Side-chain variants of a minibinder against a streptococcal RelE/ParE family protein

The starting design was a helical minibinder of 76 residues, modelled with its second and third helices lying against a RelE/ParE family protein from Streptococcus. All structures and outcomes described here came from computational prediction, and none was measured in an experiment.

Target sequence: MEFESYSVILAPAVEKELADIYAYFSEQFSEEIAKRRIGMIVEALESLQIFPERGFNADNRFGKQIDPPHLTRGYVIGKDYIALYRVVEKEVRVGHLFATKSDYVKLLK

Starting binder sequence: SEFERLAKKLRKQIKKIKKKPHPTLKGLKKAVKIMFKLYKVAAALDVDDEKQAIAAELQITIMRLIKKYKRYKAEQ

Co-folded model of the target and the binder:
Amino acid sequence: MEFESYSVILAPAVEKELADIYAYFSEQFSEEIAKRRIGMIVEALESLQIFPERGFNADNRFGKQIDPPHLTRGYVIGKDYIALYRVVEKEVRVGHLFATKSDYVKLLK
Amino acid sequence: SEFERLAKKLRKQIKKIKKKPHPTLKGLKKAVKIMFKLYKVAAALDVDDEKQAIAAELQITIMRLIKKYKRYKAEQ
């Protein structure tokens, strides 16, 4: 086995956000555009299987510990989304998916 | 910048891999080494969303090539 692999696990909040994105693009444009948009996001999340530690330090960027005691990492997808995740052993646990233009820092508890 | 140098180097290696009918293990290992160096630099640039997005796009490309290699190996 030549390449390390992690399991990527999406929290319910991320699944809901994907559904909301799908609904928005399906309504505003078409089902085909929505499927393509979701496919792009999911593929980007899947790529964390091979380089999960590349994400930026989200705790530093947002000035607070988002999910202590774990370091929260951020992963920019296209120019439109940020995924927040943590790495625990061989799991990449994606806890949030936000639009980059939203006030997502305020939504973090 | 070091980020731009490594990104250009990685794009060149990806192009070399794509010129062959099938990705090779040697070519992919070289690409992964460059990506690790790019990852270290990208982690230090935590506020630059454009560079983070470029790094993510290159990571996705490498993942696709690894999948293509694995499918080819499974067919051999």
């Amino acid at each position: 086995m030549e390449f390390e692999s992690y399991s990527v696990i999406l929290a319910p909040a991320v699944e809901k956000e994907l559904a909301d994105i799908y609904a928005y693009f399906s309504e505003q444009f078409s089902e085909e555009i929505a499927k393509r948009r979701i496919g792009m996001i999911v593929e980007a999340l899947e790529s964390l299987q091979i380089f999960p530690e590349r994400g930026f330090n989200a705790d530093n960027r947002f000035g607070k510990q988002i999910d202590p005691p774990h370091l929260t990492r951020g992963y920019v997808i296209g120019k439109d989304y940020i995924a927040l995740y943590r790495v625990v052993e061989k799991e990449v646990r994606v806890g949030h998916l936000f639009a980059t233009k939203s006030d997502y820092v305020k939504l973090l508890k | 910048s070091e980020f731009e140098r490594l990104a250009k180097k990685l794009r060149k290696q990806i192009k070399k891999i794509k010129k062959k009918p099938h990705p090779t293990l040697k070519g992919l290992k070289k690409a992964v080494k460059i990506m690790f160096k790019l990852y270290k630099v990208a982690a230090a640039l935590d506020v630059d969303d454009e560079k983070q997005a470029i790094a993510a796009e290159l990571q996705i490309t490498i993942m696709r090539l690894i999948k293509k290699y694995k499918r080819y190996k499974a067919e051999q």

Helix 2 of the binder rested mainly on the target's Phe3 and Phe51. Helix 3 ran from the target's Arg61, past the strand bearing Tyr75 and Val76, to the helix bearing Glu43 and Glu46. Both binder helices met the target's Arg54. Each round edited the best design so far, called the template, and was judged against it.

In round 1, A56T was predicted to improve binding greatly. The binder's Ala56, in helix 3, had simply rested against the target's Tyr75. Threonine kept that contact and added hydrogen bonds to the target's Arg54 and the backbone of Val76, probably because its hydroxyl could reach these polar groups with little added bulk. The variant became the template.

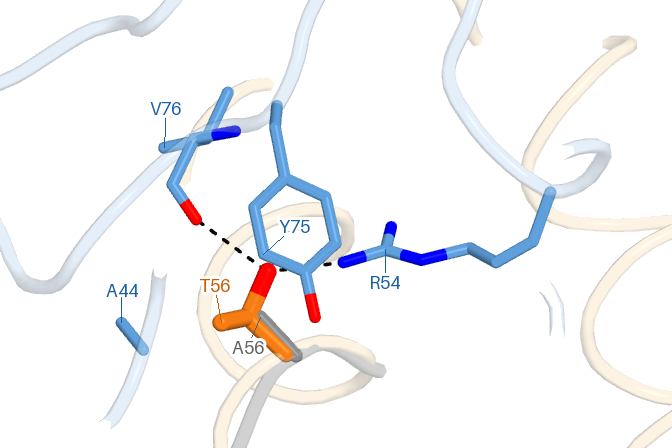
The A56T edit beside target Ala44, Arg54, Tyr75 and Val76, with the old side chain in gray, the new one in orange and target residues in blue. Only one of the repeated predictions is pictured each time, with dashes for its possible hydrogen bonds; the discussion ignores those that don't recur across predictions.

Round 2 tried I60V, which left predicted binding about the same. Valine touched the target's Glu43 and Ala44 from helix 3 just as isoleucine had, suggesting that the extra carbon was dispensable. The template was unchanged.

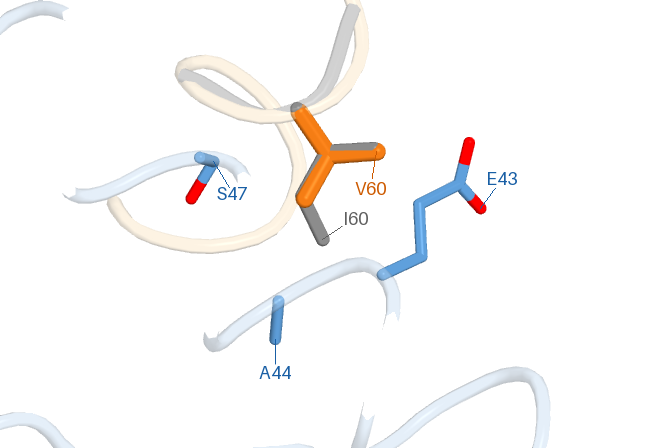
The I60V edit with target Glu43, Ala44 and Ser47.

Round 3 combined F36R with I60V, and the pair was predicted to improve binding. In helix 2, the binder's Arg36 only grazed the target's Phe51, as the phenylalanine had, while its Val60 kept the same partners as isoleucine. Since I60V alone had been neutral, the gain probably depended on F36R, although the contacts at that position did not explain it. Both edits were carried forward.

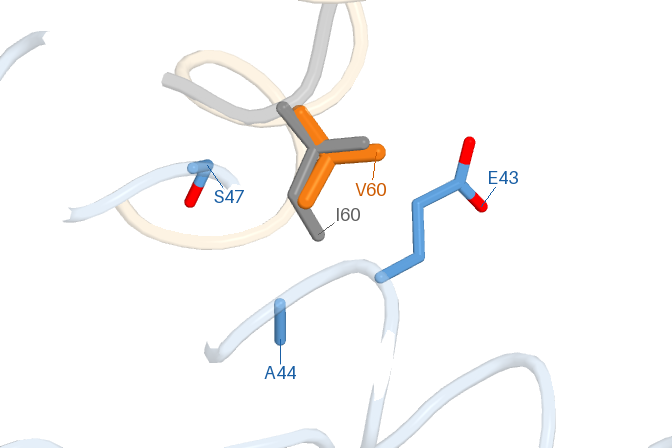
The I60V edit of round 3, near target Glu43, Ala44 and Ser47.

In round 4, E50M and R64M together were predicted to impair binding. From helix 3, the binder's Glu50 had lain against the target's Lys79, and its Arg64 had formed a salt bridge with the target's Glu43. Neither methionine found a lasting partner. Lost charge complementarity was a plausible cause, but the cost could not be assigned to either edit, and both were dropped.

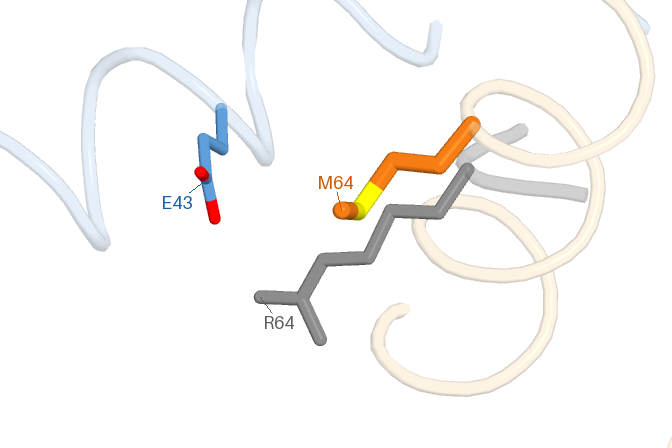
The R64M edit opposite target Glu43.

M35L, in round 5, was predicted to impair binding and was not kept. Both side chains reached the target's Phe51 from helix 2, but after the edit the binder's Tyr39 lost contact with the target's Phe51 and Glu53. Branched leucine may have fitted among its neighbours less easily than flexible methionine.

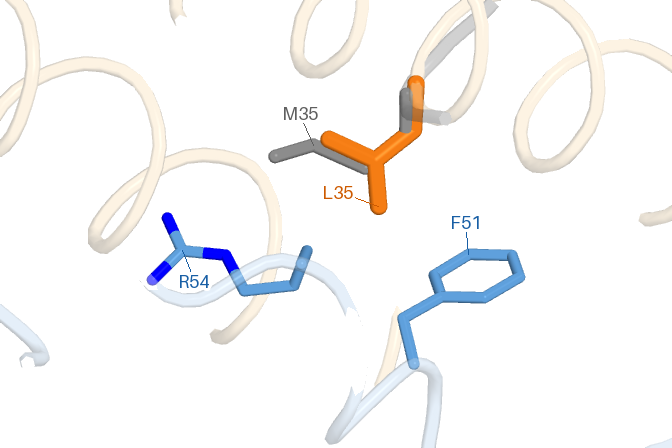
The M35L edit beside target Phe51 and Arg54.

Round 6 introduced V32W, with no appreciable change in predicted binding. The tryptophan, in helix 2, retained valine's contacts with the target's Phe3 and Phe51 and extended to Ile50. This hydrophobic patch apparently had room for a large ring without rewarding it, and the template kept valine.

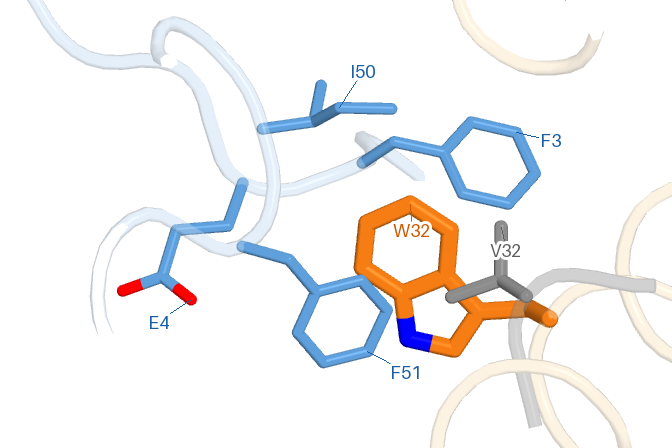
The V32W edit among target Phe3, Glu4, Ile50 and Phe51.

Round 7 paired L25N with Q59W and was predicted to impair binding severely. In helix 2, the binder's Leu25 had touched the target's Glu2 and Phe3, whereas asparagine touched Met1. In helix 3, the binder's Gln59 had hydrogen bonded to the target's Ser47 and Tyr75; tryptophan bonded to the Ser47 backbone and lost Tyr75. The binder's Leu28 also came away from the target's Phe3, as did its Val32 and Met35 from the target's Phe51. Either the loss of leucine or the bulk of tryptophan could have loosened this packing, and neither edit was kept.

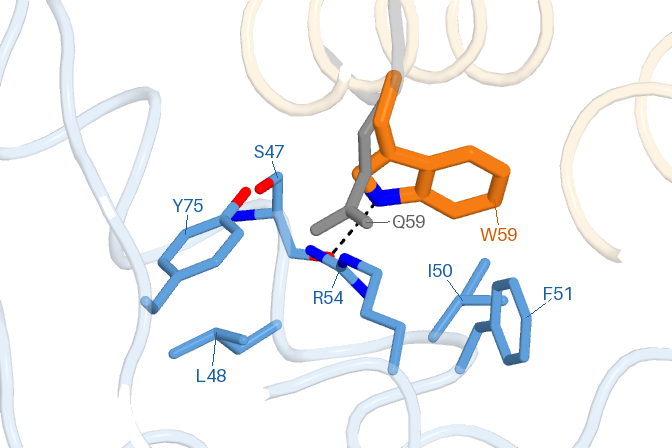
The Q59W edit amid target Ser47, Ile50, Phe51, Arg54 and Tyr75.

In round 8, M63L with R64K was predicted to impair binding. In helix 3, leucine preserved methionine's contacts with the target's Glu46, Ser47 and Ile50 but no longer reached Glu43, while lysine maintained the salt bridge to that glutamate. Leucine's shorter reach or lysine's different hydrogen bonding geometry might have been responsible. The two were not tested separately, and the template stood.

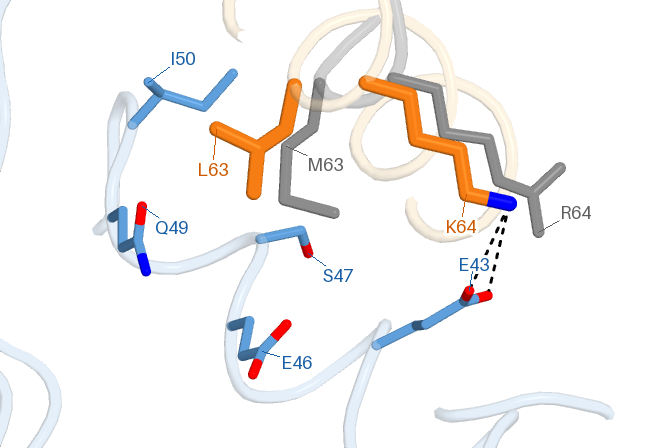
The M63L and R64K edits facing target Glu43, Glu46, Ser47 and Ile50.

The edit in round 9, L28F, was predicted to impair binding. Leucine in helix 2 had nestled against the target's Phe3, but phenylalanine made no stable contact, and the binder's Leu25 lost hold of the same target residue. The rigid ring probably fitted this spot poorly, and leucine was retained.

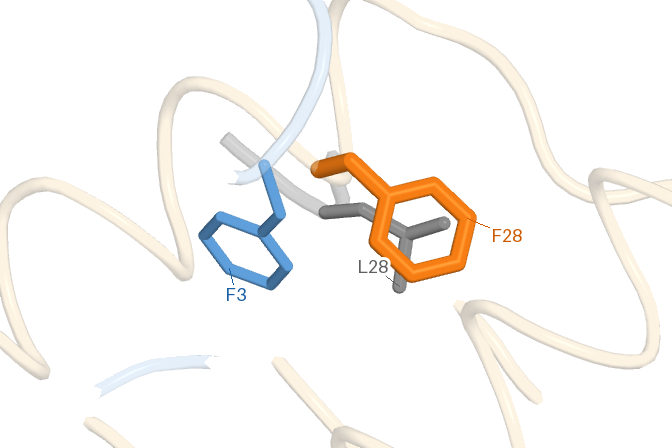
The L28F edit and target Phe3.

Round 10 tested R64D, which was predicted to impair binding and was discarded. The salt bridge to the target's Glu43 disappeared, and aspartate found no replacement. The binder also shifted, and its Gln52 lost its hydrogen bonding to the target's Arg54. Repulsion between the new carboxylate and the acidic target helix was a likely contributor.

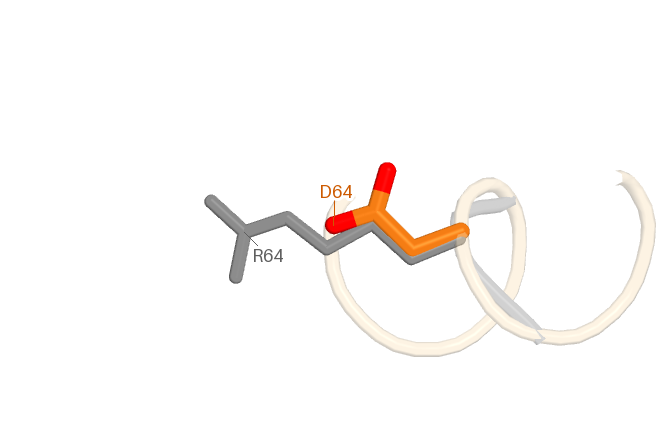
The R64D edit, with the old binder superimposed on the new pose.

With Q52V, round 11 was predicted to impair binding. The binder's Gln52, in helix 3, had hydrogen bonded to the target's Arg54 through both side chain and backbone and had leaned on the target's Val76. Valine merely brushed that arginine, and the binder's Thr56 lost its bond to the target backbone. A short, nonpolar side chain seemed unable to sustain this network, so glutamine stayed.

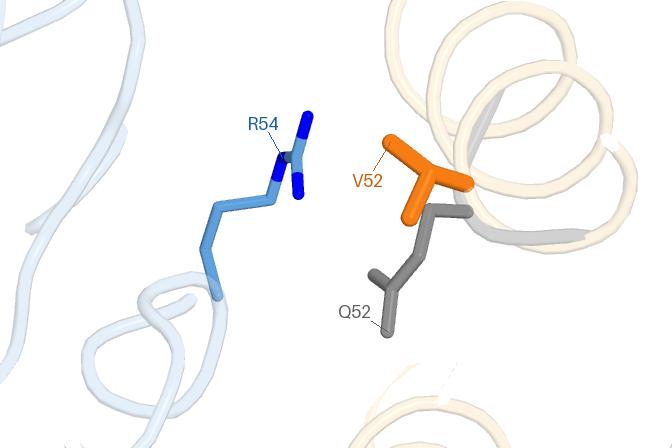
The Q52V edit near target Arg54, with the old binder overlaid on the new pose.

In round 12, Y69K was predicted to impair binding. Late in helix 3, the binder's Tyr69 had lain against the target's Glu2 and Phe3 and hydrogen bonded to the glutamate. Lysine held neither, suggesting that a complementary charge could not replace the ring and its hydroxyl. The edit was set aside.

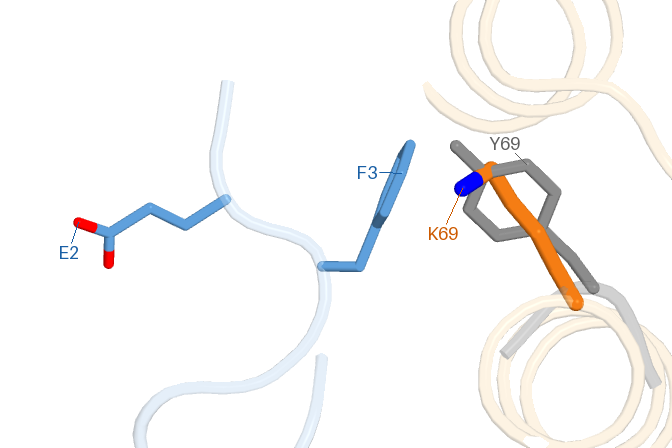
The Y69K edit beside target Glu2 and Phe3.

V60A followed in round 13 and was predicted to impair binding. Alanine lost valine's contacts with the target's Glu43 and Ala44, and the binder settled in a different position. As isoleucine and valine had performed alike, the site appeared to need enough bulk to reach the target helix. Valine remained in the template.

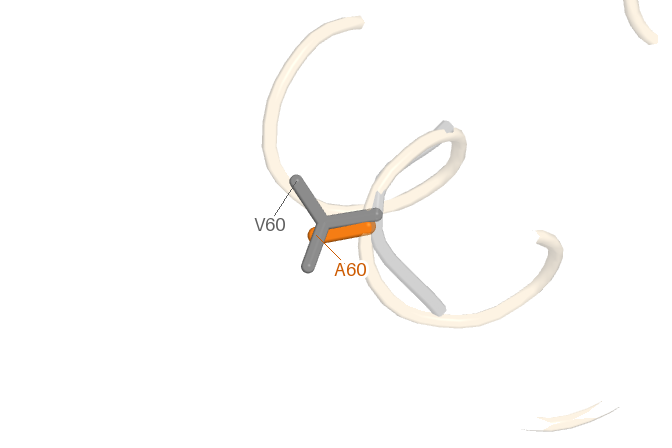
The V60A edit, with the old binder aligned to the new pose.

Round 14 tested Y39I, which was predicted to improve binding. Isoleucine in helix 2 touched the target's Phe51, Glu53 and Arg54, as tyrosine had, and the new contacts arose elsewhere. The binder's Arg36 formed a salt bridge with the target's Glu53, its Asp46 backbone bonded to the target's Arg61, and its Gln52 met the target's Phe56. The smaller side chain may have let these surfaces settle together. This variant became the template.

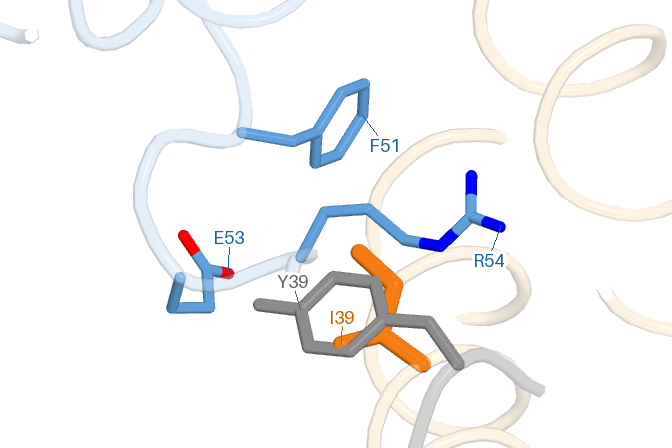
The Y39I edit against target Phe51, Glu53 and Arg54.

In round 15, I62Y was predicted to impair binding and was not adopted. From helix 3, tyrosine kept isoleucine's contact with the target's Phe51 and added Ile50. However, the binder's Val32, Ile39 and Asp46 parted from the target's Phe3, Glu53 and Phe56, respectively, so the larger ring may have gained local contact at the expense of the wider fit.

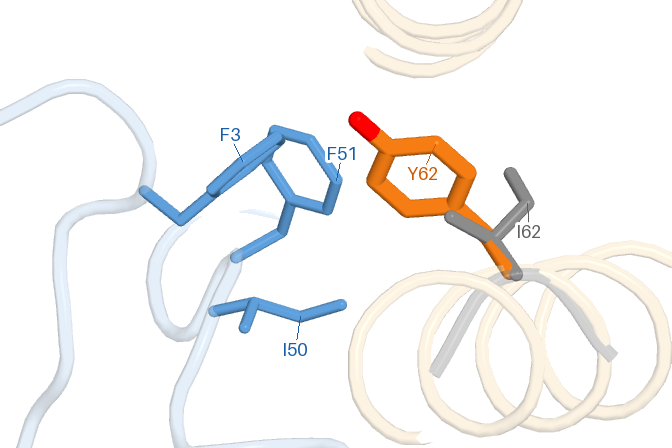
The I62Y edit among target Phe3, Ile50 and Phe51.

Round 16 introduced R64Q, and predicted binding was essentially unchanged. Glutamine stayed against the target's Glu43 and replaced the salt bridge with a hydrogen bond, which suggested that a neutral donor could serve in place of the positive charge. The template kept arginine.

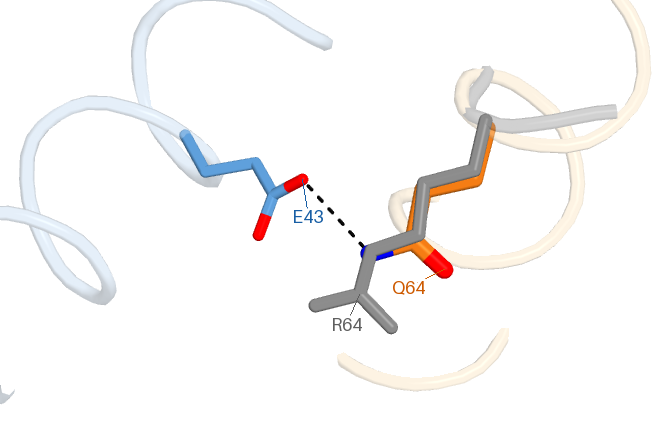
The R64Q edit next to target Glu43.

The best design overall was the template from round 14. It carried F36R, Y39I, A56T and I60V, and was predicted to bind far better than the starting design, with a confidently modelled interface.

Final binder sequence: SEFERLAKKLRKQIKKIKKKPHPTLKGLKKAVKIMRKLIKVAAALDVDDEKQAIATELQVTIMRLIKKYKRYKAEQ

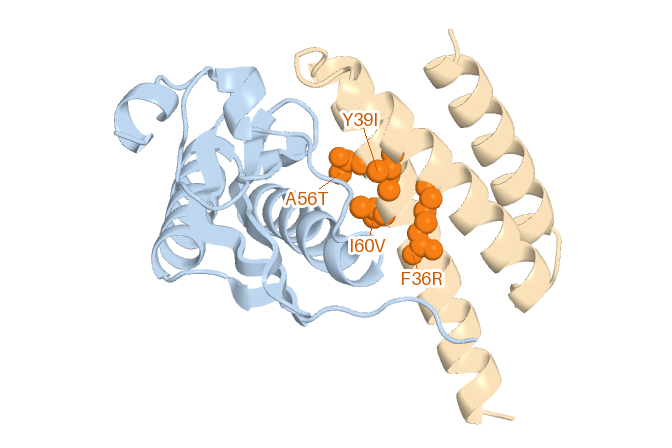
The whole final complex, with the target in pale blue, the binder in pale orange and side chains that differ from the start as orange spheres.

Taken together, the predictions favored a binder that covered the target's Phe3, Ile50 and Phe51 with nonaromatic hydrophobic side chains, notably the binder's Leu28, Met35, Ile39 and Ile62. Its position 32 accepted valine or tryptophan, and position 60 took valine or isoleucine against the target helix. Around the target's Arg54, Tyr75 and Val76, they favored hydrogen bonding residues, above all the binder's Thr56 and Gln52. Facing the target's Glu43, binder position 64 suited a long donor such as arginine or glutamine, while arginine at position 36 complemented the target's Glu53. Support for the binder's Leu25, Glu50, Gln59 and Met63 was less direct, because they were changed only in paired edits.

In the binder, the predictions disfavored aromatic replacements at positions 28 and 62, leucine at 35, valine at 52, alanine at 56 or 60, aspartate at 64, and lysine in place of Tyr69. Added bulk did not in itself help, and an edit's effect on its neighbours' contacts was often as informative as its own.